# An antibody Fv at a tryptophan site on acylphosphatase

A tryptophan on a helix, flanked by an arginine and a phenylalanine, marked the centre of this site. The target was an acylphosphatase from unclassified Elusimicrobiota, and the binder was an antibody Fv.

Target sequence: MRLSFRISGRVQGVGYRWFVKEAAAKHAVAGWVRNALDGAVEGEAQGGVPALDSFLKEIKSGHPWAEVQEAETQEMLDSQTAEKDFHIKPTA

Starting design: VH: EVQLVESGGGLVQPGGSLRLSCAASGFTSKIKITHWVRQAPGKGLEWVARINTYFGTKNYADSVKGRFTISADTSKNTAYLQMNSLRAEDTAVYYCARPTPLISYYPLEYWGQGTLVTVSS VL: DIQMTQSPSSLSASVGDRVTITCRASQDVDGDLAWYQQKPGKAPKLLIYSASNLESGVPSRFSGSGSGTDFTLTISSLQPEDFATYYCQQAFDLPVTFGQGTKVEIK

Predicted complex (target, then binder):
């Protein structure tokens, strides 16, 4: 399963992208994350449904300094070439 | 007061082993990340390894993968670098470093004094 | 791996001079760049993080700028205590990588 996600709130400038990358490694989730120009953090995640659920739960509430206000997810119907791991992309 | 103190350096023959320690005090964050960075005599800085004890994740420079192992004992607030199959090119001062608590991950605000590892016949 | 190239490798300058050191990344690192000062026999000291943010206790004559691949450390008026080697460091991706260093010497 592959999801797009977008996290709103006070989530930039607090090490949140690295937290997301580390959470992905813990839960065996592949994909990517980046800062968005409007202040959100966005990305795509791929893995088994239980792994994705655990990953999303952790990035919504686990960071000690981020303030997540909203988390949006959308299933991606077109399966793409899976990344082998999870990486940070430049701001776009 | 925040402090990092390295220990365990010394003289060792090629193929030998050493274990370095990094004792930390004064840190209050539950996300605890420790890096090892080395500097060969007269040379620049080279990142070696890091550990994040919150997620249990570890990463290594390619030059040390398979030979070095980073670990931590959270009850002692101490990180370790087990160095096996040592080579002459591993000769360096080894620093442990930790990032700023507010940023968490990569600006290395805190450094120890360094411990010298010499690999020589 | 992201390679960091500093320029110059060394320079000589007088007290009061404006000194500029550049750092170039082999690929886009956003603003995830730090600058360190290292004096002989001492551990590195963090000067600047996130390309332009001055670390607490660092004199205001130090400043950083840049994003993406090109970064600059500036010392607006060189002081005797600024004699040191300076390193840039990216932490956008693993492995963490440093520039080769720039040695600043006082004439």
């Amino acid at each position: 399963m592959r999801l797009s996600f977008r996290i709103s709130g006070r989530v930039q400038g607090v090490g949140y992208r690295w937290f997301v990358k580390e959470a992905a490694a813990k839960h065996a989730v592949a994909g990517w994350v980046r800062n968005a120009l409007d202040g959100a953090v966005e990305g795509e995640a791929q893995g088994g449904v239980p792994a994705l659920d655990s990953f999303l739960k952790e990035i919504k509430s686990g960071h000690p300094w981020a303030e997540v206000q909203e988390a949006e997810t959308q299933e991606m119907l077109d399966s793409q070439t899976a990344e082998k791991d999870f990486h940070i992309k430049p701001t776009a | 007061e925040v402090q990092l103190v390295e220990s365990g350096g010394g003289l060792v023959q090629p193929g030998g082993s050493l274990r370095l320690s990094c004792a930390a005090s004064g840190f209050t964050s539950k996300i605890k990340i420790t890096h090892w960075v080395r500097q060969a005599p007269g040379k620049g800085l080279e990142w070696v390894a890091r550990i994040n004890t919150y997620f249990g994740t570890k990463n290594y420079a390619d030059s040390v993968k398979g030979r070095f192992t980073i670990s931590a004992d959270t009850s002692k607030n101490t990180a370790y670098l087990q160095m096996n199959s040592l080579r002459a090119e591993d000769t360096a001062v080894y620093y442990c470093a930790r990032p700023t608590p507010l940023i968490s991950y990569y600006p290395l605000e805190y450094w120890g004094q360094g411990t010298l590892v010499t690999v020589s016949s | 791996d992201i390679q960091m190239t500093q320029s110059p490798s060394s320079l000589s300058a007088s007290v009061g001079d404006r000194v500029t050191i550049t750092c170039r990344a082999s690929q886009d690192v956003d603003g995830d760049l730090a600058w360190y000062q290292q004096k002989p026999g001492k551990a590195p000291k963090l000067l600047i993080y996130s390309a332009s943010n001055l670390e607490s206790g660092v004199p205001s004559r130090f400043s950083g700028s840049g994003s993406g691949t090109d970064f600059t450390l500036t010392i607006s008026s060189l002081q005797p205590e600024d004699f040191a080697t300076y390193y840039c460091q990216q932490a956008f991706d693993l492995p963490v990588t440093f520039g080769q260093g720039t040695k600043v010497e006082i004439k």

All structures and binding changes described here were computed, not observed. Binder residues are labelled heavy or light, and unlabelled residues belong to the target. Numbering runs sequentially along each chain.

At the start, the tryptophan, W18, touched heavy Y105 and light L94. Heavy I31, Y54 and F55 gathered around F19. Salt bridges joined E22 to heavy R50, and R17 to light D30 and D32. Each trial began from the best design so far, called the parent, and its mutations were carried forward only if it improved on that design.

## The heavy loops at W65 and the helix

Trial 1 set heavy L102F and P107L against the starting design, and the predicted advantage went to the variant. In CDR-H3, heavy L102 had only grazed V14 and W65. Phenylalanine rested against both and formed a backbone hydrogen bond with G15, while heavy 107 made no lasting contact in either form. W18 gained heavy S104 and light D32 as partners but lost its packing with light L94 and its hydrogen bond to light A91. The broader ring may have fitted the target loops better, though neither mutation was tested alone. Both were kept.

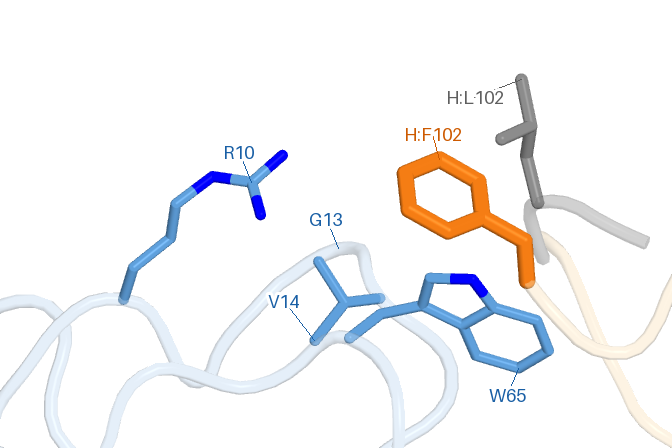
Heavy L102F near R10, G13, V14 and W65, with the old side chain gray, the new one orange and target residues blue. Here and below, any dashes link polar atoms that lie close in one sampled model; only those that persist from model to model count as bonds in the text.

Trial 2 introduced heavy S29D, T57S and Y105F, and the variant was predicted to bind more readily than the parent. In CDR-H1, aspartate lay against W65, which serine had scarcely reached. Heavy I31 also met that ring, although heavy F102 lost its packing with V14. Heavy S57 preserved the hydrogen bond to E22, and heavy F105 covered W18, F19 and E22 as tyrosine had. Fuller enclosure of W65 was a plausible cause, and all three mutations passed into the new parent.

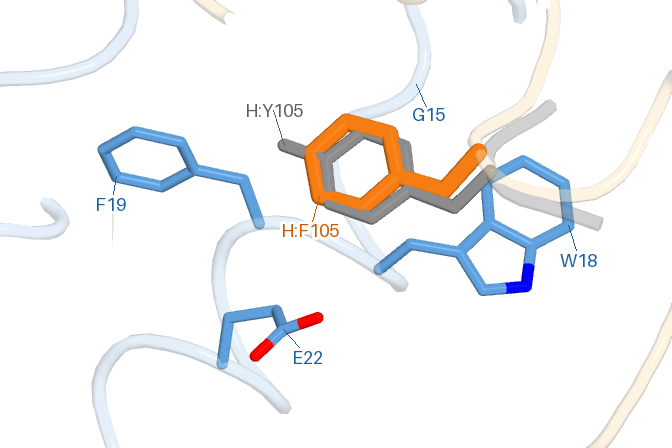
Heavy Y105F beside G15, W18, F19 and E22.

In trial 3, grafting heavy F102Q and F105Y onto the parent left its predicted grip about the same. Glutamine retained both the W65 contact and the bond to G15, which used only backbone atoms. Tyrosine met the same helix residues as phenylalanine. Apparently heavy 102 did not require a ring, and heavy 105 could tolerate a hydroxyl in this setting. The parent was retained.

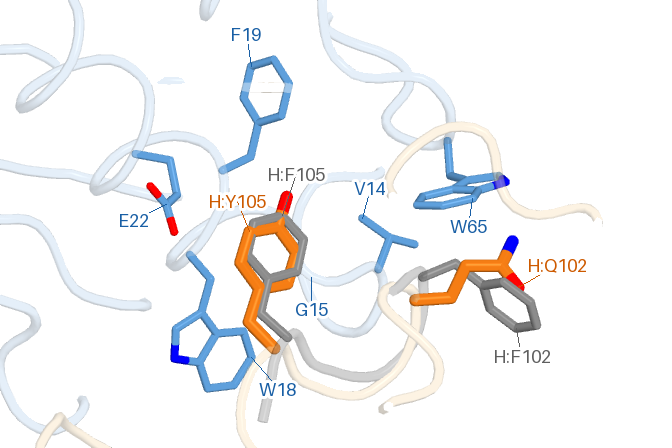
Heavy F105Y and F102Q with V14, G15, W18, F19, E22 and W65.

## The light chain at R17 and the target's tail

Trial 4 compared light D28E, D30G and F92W with the parent, which held a large predicted advantage. In CDR-L1, light D30 had paired with R17, touched P90 and hydrogen-bonded to both the backbone and side chain of T91. Glycine did none of this. Light E28 still reached P90, and light W92 still lay along I88, K89 and P90, but without the former backbone hydrogen bond to W18. Removing a carboxylate that linked helix and tail was probably the main cost.

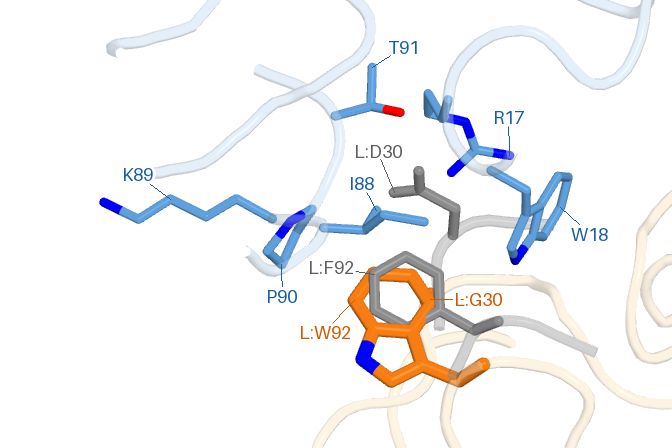
Light F92W and D30G among R17, W18, I88, K89, P90 and T91.

## CDR-H3 and its neighbours

Trial 5 combined heavy K32Q, P99A and F102R, giving a variant expected to associate more readily than the parent. Heavy 32 and 99 had no persistent contact with the target before or after. Arginine stayed against W65 but gave up the backbone bond to G15, and heavy N52 settled against E22. An arginine can interact favorably with the face of an indole ring, although the other mutations could equally have helped by altering loop shape. All three were carried forward.

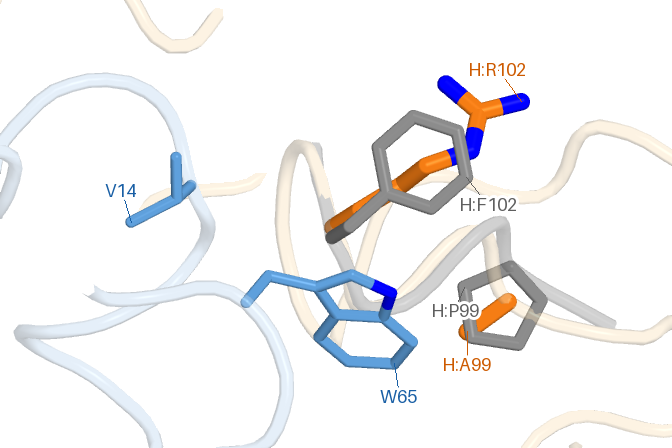
Heavy F102R and P99A, shown with V14 and W65.

Adding heavy R50K and I103L in trial 6 left the modelled grip essentially unchanged. Lysine maintained the salt bridge from CDR-H2 to E22, suggesting that either positive side chain could serve. Leucine, like isoleucine, only brushed V14, G15 and W18, and it added a faint touch on G13. Neither mutation was adopted.

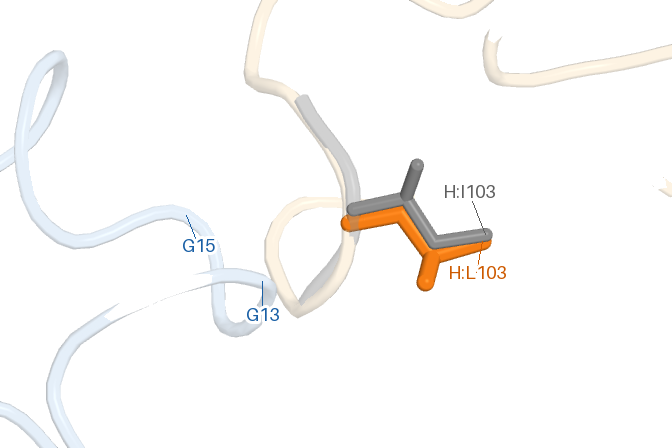
Heavy I103L near G13 and G15.

Trial 7 weighed heavy R102L and light A91G against the parent, and the binding prediction favored the parent. Leucine touched V14 as well as W65, and light 91 remained at the fringe of W18. Elsewhere, heavy I31 left W65, and heavy N52 lost its hydrogen bond and packing with E22. The added nonpolar contact seemed too little to offset these losses.

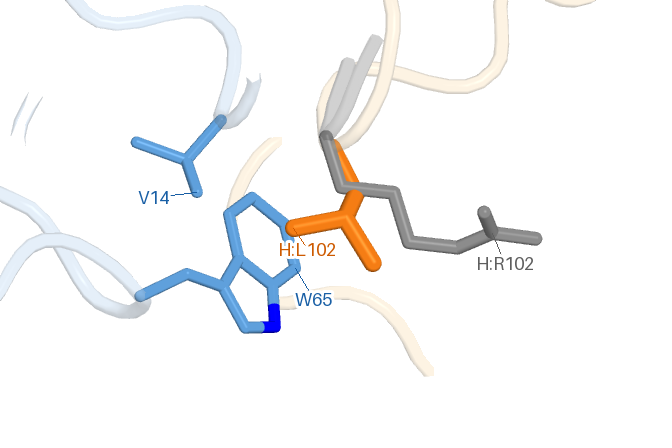
Heavy R102L beside V14 and W65.

The trial 8 variant, with heavy R102M, F105Y and L107P, was predicted to bind far less readily than the parent. Methionine held on to W65, but tyrosine no longer reached F19. Heavy S104 and light D32 came away from W18 as light L94 returned to it, and heavy K30 left P64. The shift around W18 reversed packing changes seen in trial 1. This suggested that proline at heavy 107 reshaped the loop despite having no stable target contact of its own.

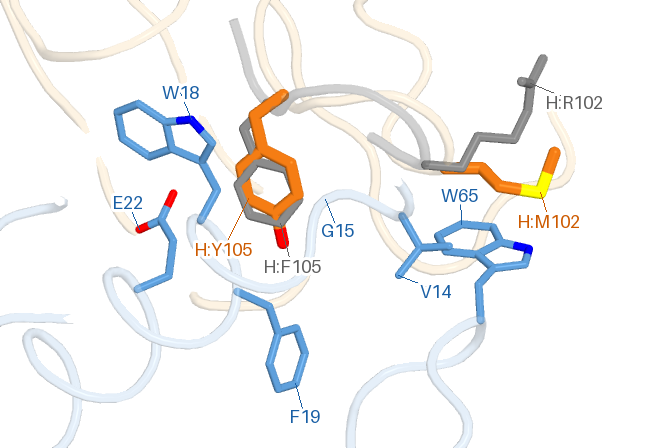
Heavy F105Y and R102M with V14, G15, W18, F19, E22 and W65.

In trial 9, grafting on heavy I103Y, heavy S104R and light A91D greatly loosened the predicted grip. Tyrosine gained a backbone hydrogen bond with G15, and light D91 merely skimmed W18, as alanine had. Heavy R104 kept serine's contact with W18 but brought a positive charge close to R17. Repulsion between the two arginines was the likeliest explanation.

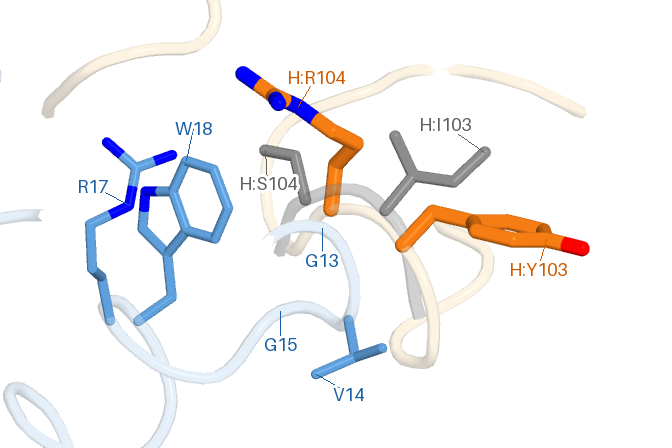
Heavy I103Y and S104R near G13, V14, G15, R17 and W18.

## The flanks of W18

Trial 10 matched heavy I31T, heavy R102F and light D32G against the parent, and predicted binding favored the parent by a wide margin. Heavy I31 had spanned F19, P64 and W65, whereas the smaller, more polar threonine held none of them. Glycine at light 32 gave up both a salt bridge to R17 and contact with W18. Since phenylalanine still met W65, the two smaller side chains were the stronger suspects.

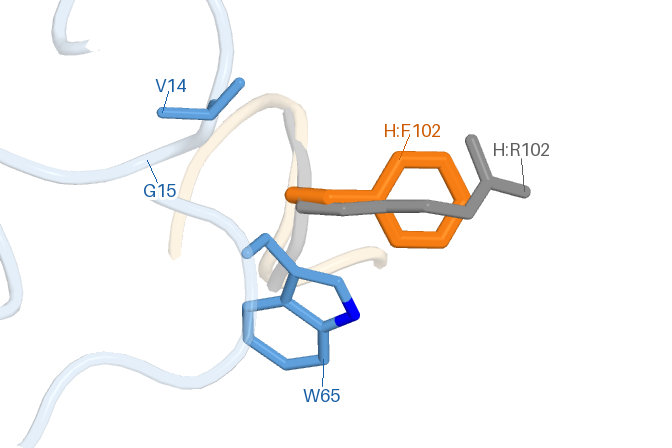
Heavy R102F alongside V14, G15 and W65.

With heavy Y54F, heavy I103K and light F92L, the trial 11 variant was expected to associate less readily than the parent. Heavy F54 stayed on F19, and heavy K103 retained only a glancing contact with W18. In CDR-L3, leucine kept the backbone bond to W18 and the packing with I88, but lost K89 and P90. An aromatic ring probably covered this stretch of the tail better than a branched chain could.

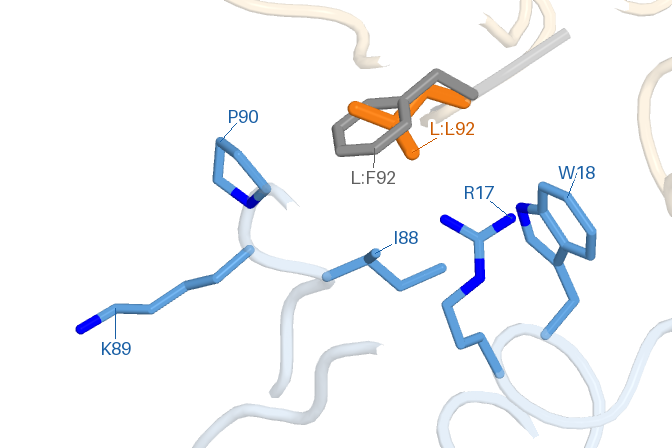
Light F92L with R17, W18, I88, K89 and P90.

## The helix around E22 and the adjoining loops

Placing heavy R50N, heavy F55Y and light D30Y on the parent in trial 12 sharply weakened its computed grip. The variant could not be positioned reliably on the target, so its contacts were unknown. The replaced residues had supplied salt bridges to E22 and R17, hydrogen bonds to T91 and packing along the helix. Removing charged partners from both sides of the site may have been too costly.

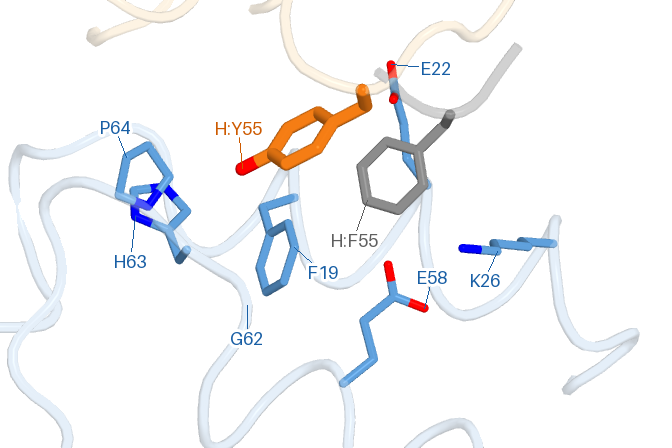
Heavy F55Y shown with F19, E22, K26, E58, G62, H63 and P64.

Trial 13 tested heavy D29Y, I103T and Y106V, and the predicted advantage lay with the parent. Heavy 29 still met W65, heavy 106 still met W18, and heavy 103 remained marginal, so the direct contacts explained little. The cost may have been indirect, since heavy K30 left P64, heavy I31 left W65 and heavy S104 left W18, although light L94 gained contact there.

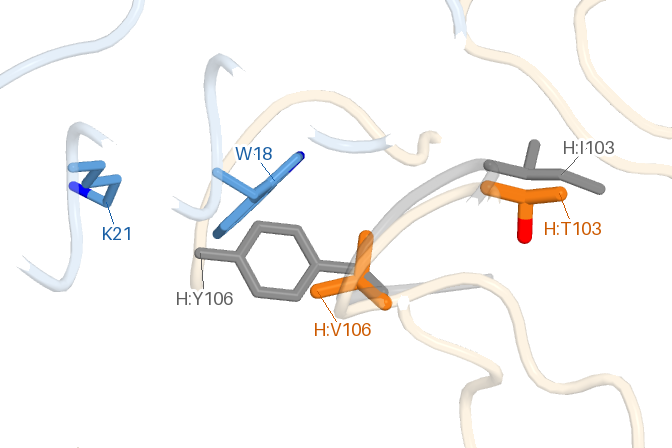
Heavy I103T and Y106V near W18 and K21.

Trial 14 paired heavy N52R with heavy R102M, and the variant was modelled as binding less readily than the parent. Arginine replaced asparagine's hydrogen bond and packing at E22 with a salt bridge. Methionine kept W65 and added V14 and the backbone bond to G15. However, heavy I31 and F55 both lost F19, and heavy D29 lost W65. With E22 already paired to heavy R50, a second salt bridge perhaps offered less than the lost packing had.

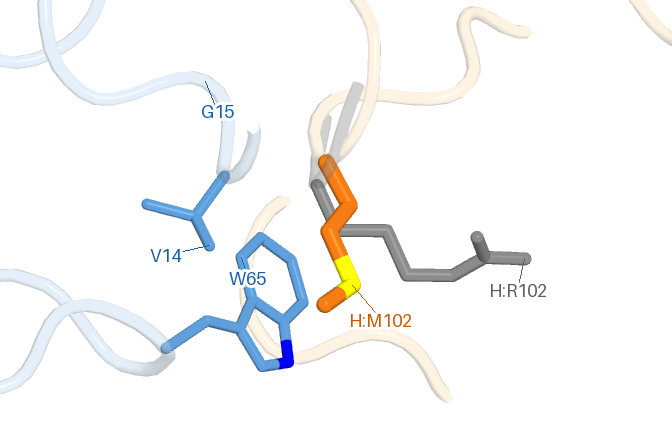
Heavy R102M beside V14, G15 and W65.

In trial 15, grafting heavy F55Y, heavy R102F and light A91Y onto the parent made its predicted grip much looser. Light Y91 packed against W18, which alanine had only grazed, and heavy F102 added V14 and the G15 bond. Yet heavy Y55 lost A23, heavy K30 lost P64, and heavy I31 lost F19 and W65. The added bulk may have displaced CDR-H1, though no single mutation could be blamed.

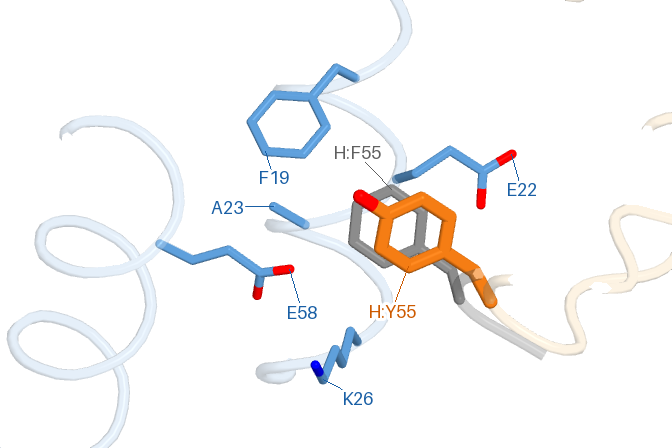
Heavy F55Y among F19, E22, A23, K26 and E58.

## The interface as a whole

The best design was the trial 5 variant, predicted to bind far better than the start. It carried heavy S29D, K32Q, T57S, P99A, L102R, Y105F and P107L, with the light chain unchanged.

Final design: VH: EVQLVESGGGLVQPGGSLRLSCAASGFTDKIQITHWVRQAPGKGLEWVARINTYFGSKNYADSVKGRFTISADTSKNTAYLQMNSLRAEDTAVYYCARATPRISFYLLEYWGQGTLVTVSS VL: DIQMTQSPSSLSASVGDRVTITCRASQDVDGDLAWYQQKPGKAPKLLIYSASNLESGVPSRFSGSGSGTDFTLTISSLQPEDFATYYCQQAFDLPVTFGQGTKVEIK

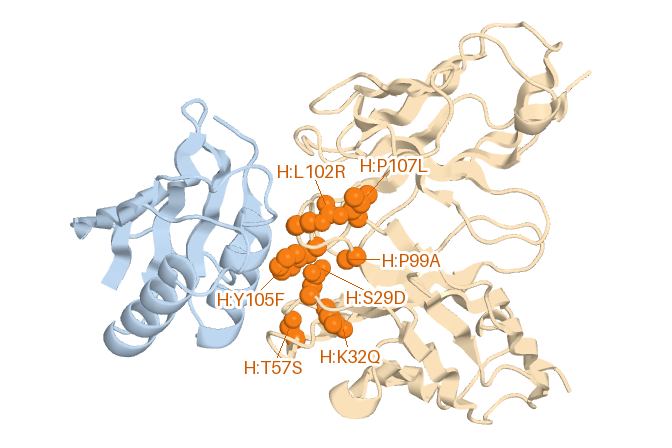
The final complex, with the target pale blue, the binder pale orange and side chains that differ from the start as orange spheres.

The predictions favored close packing around the target's aromatic residues, although mutations always came in groups and individual preferences remained inferences. That packing came from an aromatic ring at heavy 105 across W18 and F19, phenylalanine at heavy 55 along the helix, and isoleucine at heavy 31 between F19, P64 and W65. Heavy D29 and R102 suited W65, while light F92 covered the tail.

On either side, the predictions favored complementary charge. R17 took aspartates at light 30 and 32, and K21 paired with light D93. E22 took a positive residue at heavy 50, supported by small hydrogen-bonding side chains at heavy 52 and 57. The changes to avoid were removing the partners of R17 or E22, placing a positive charge at heavy 104, restoring proline at heavy 107, and gaining new contacts at the expense of CDR-H1 packing on F19, P64 and W65.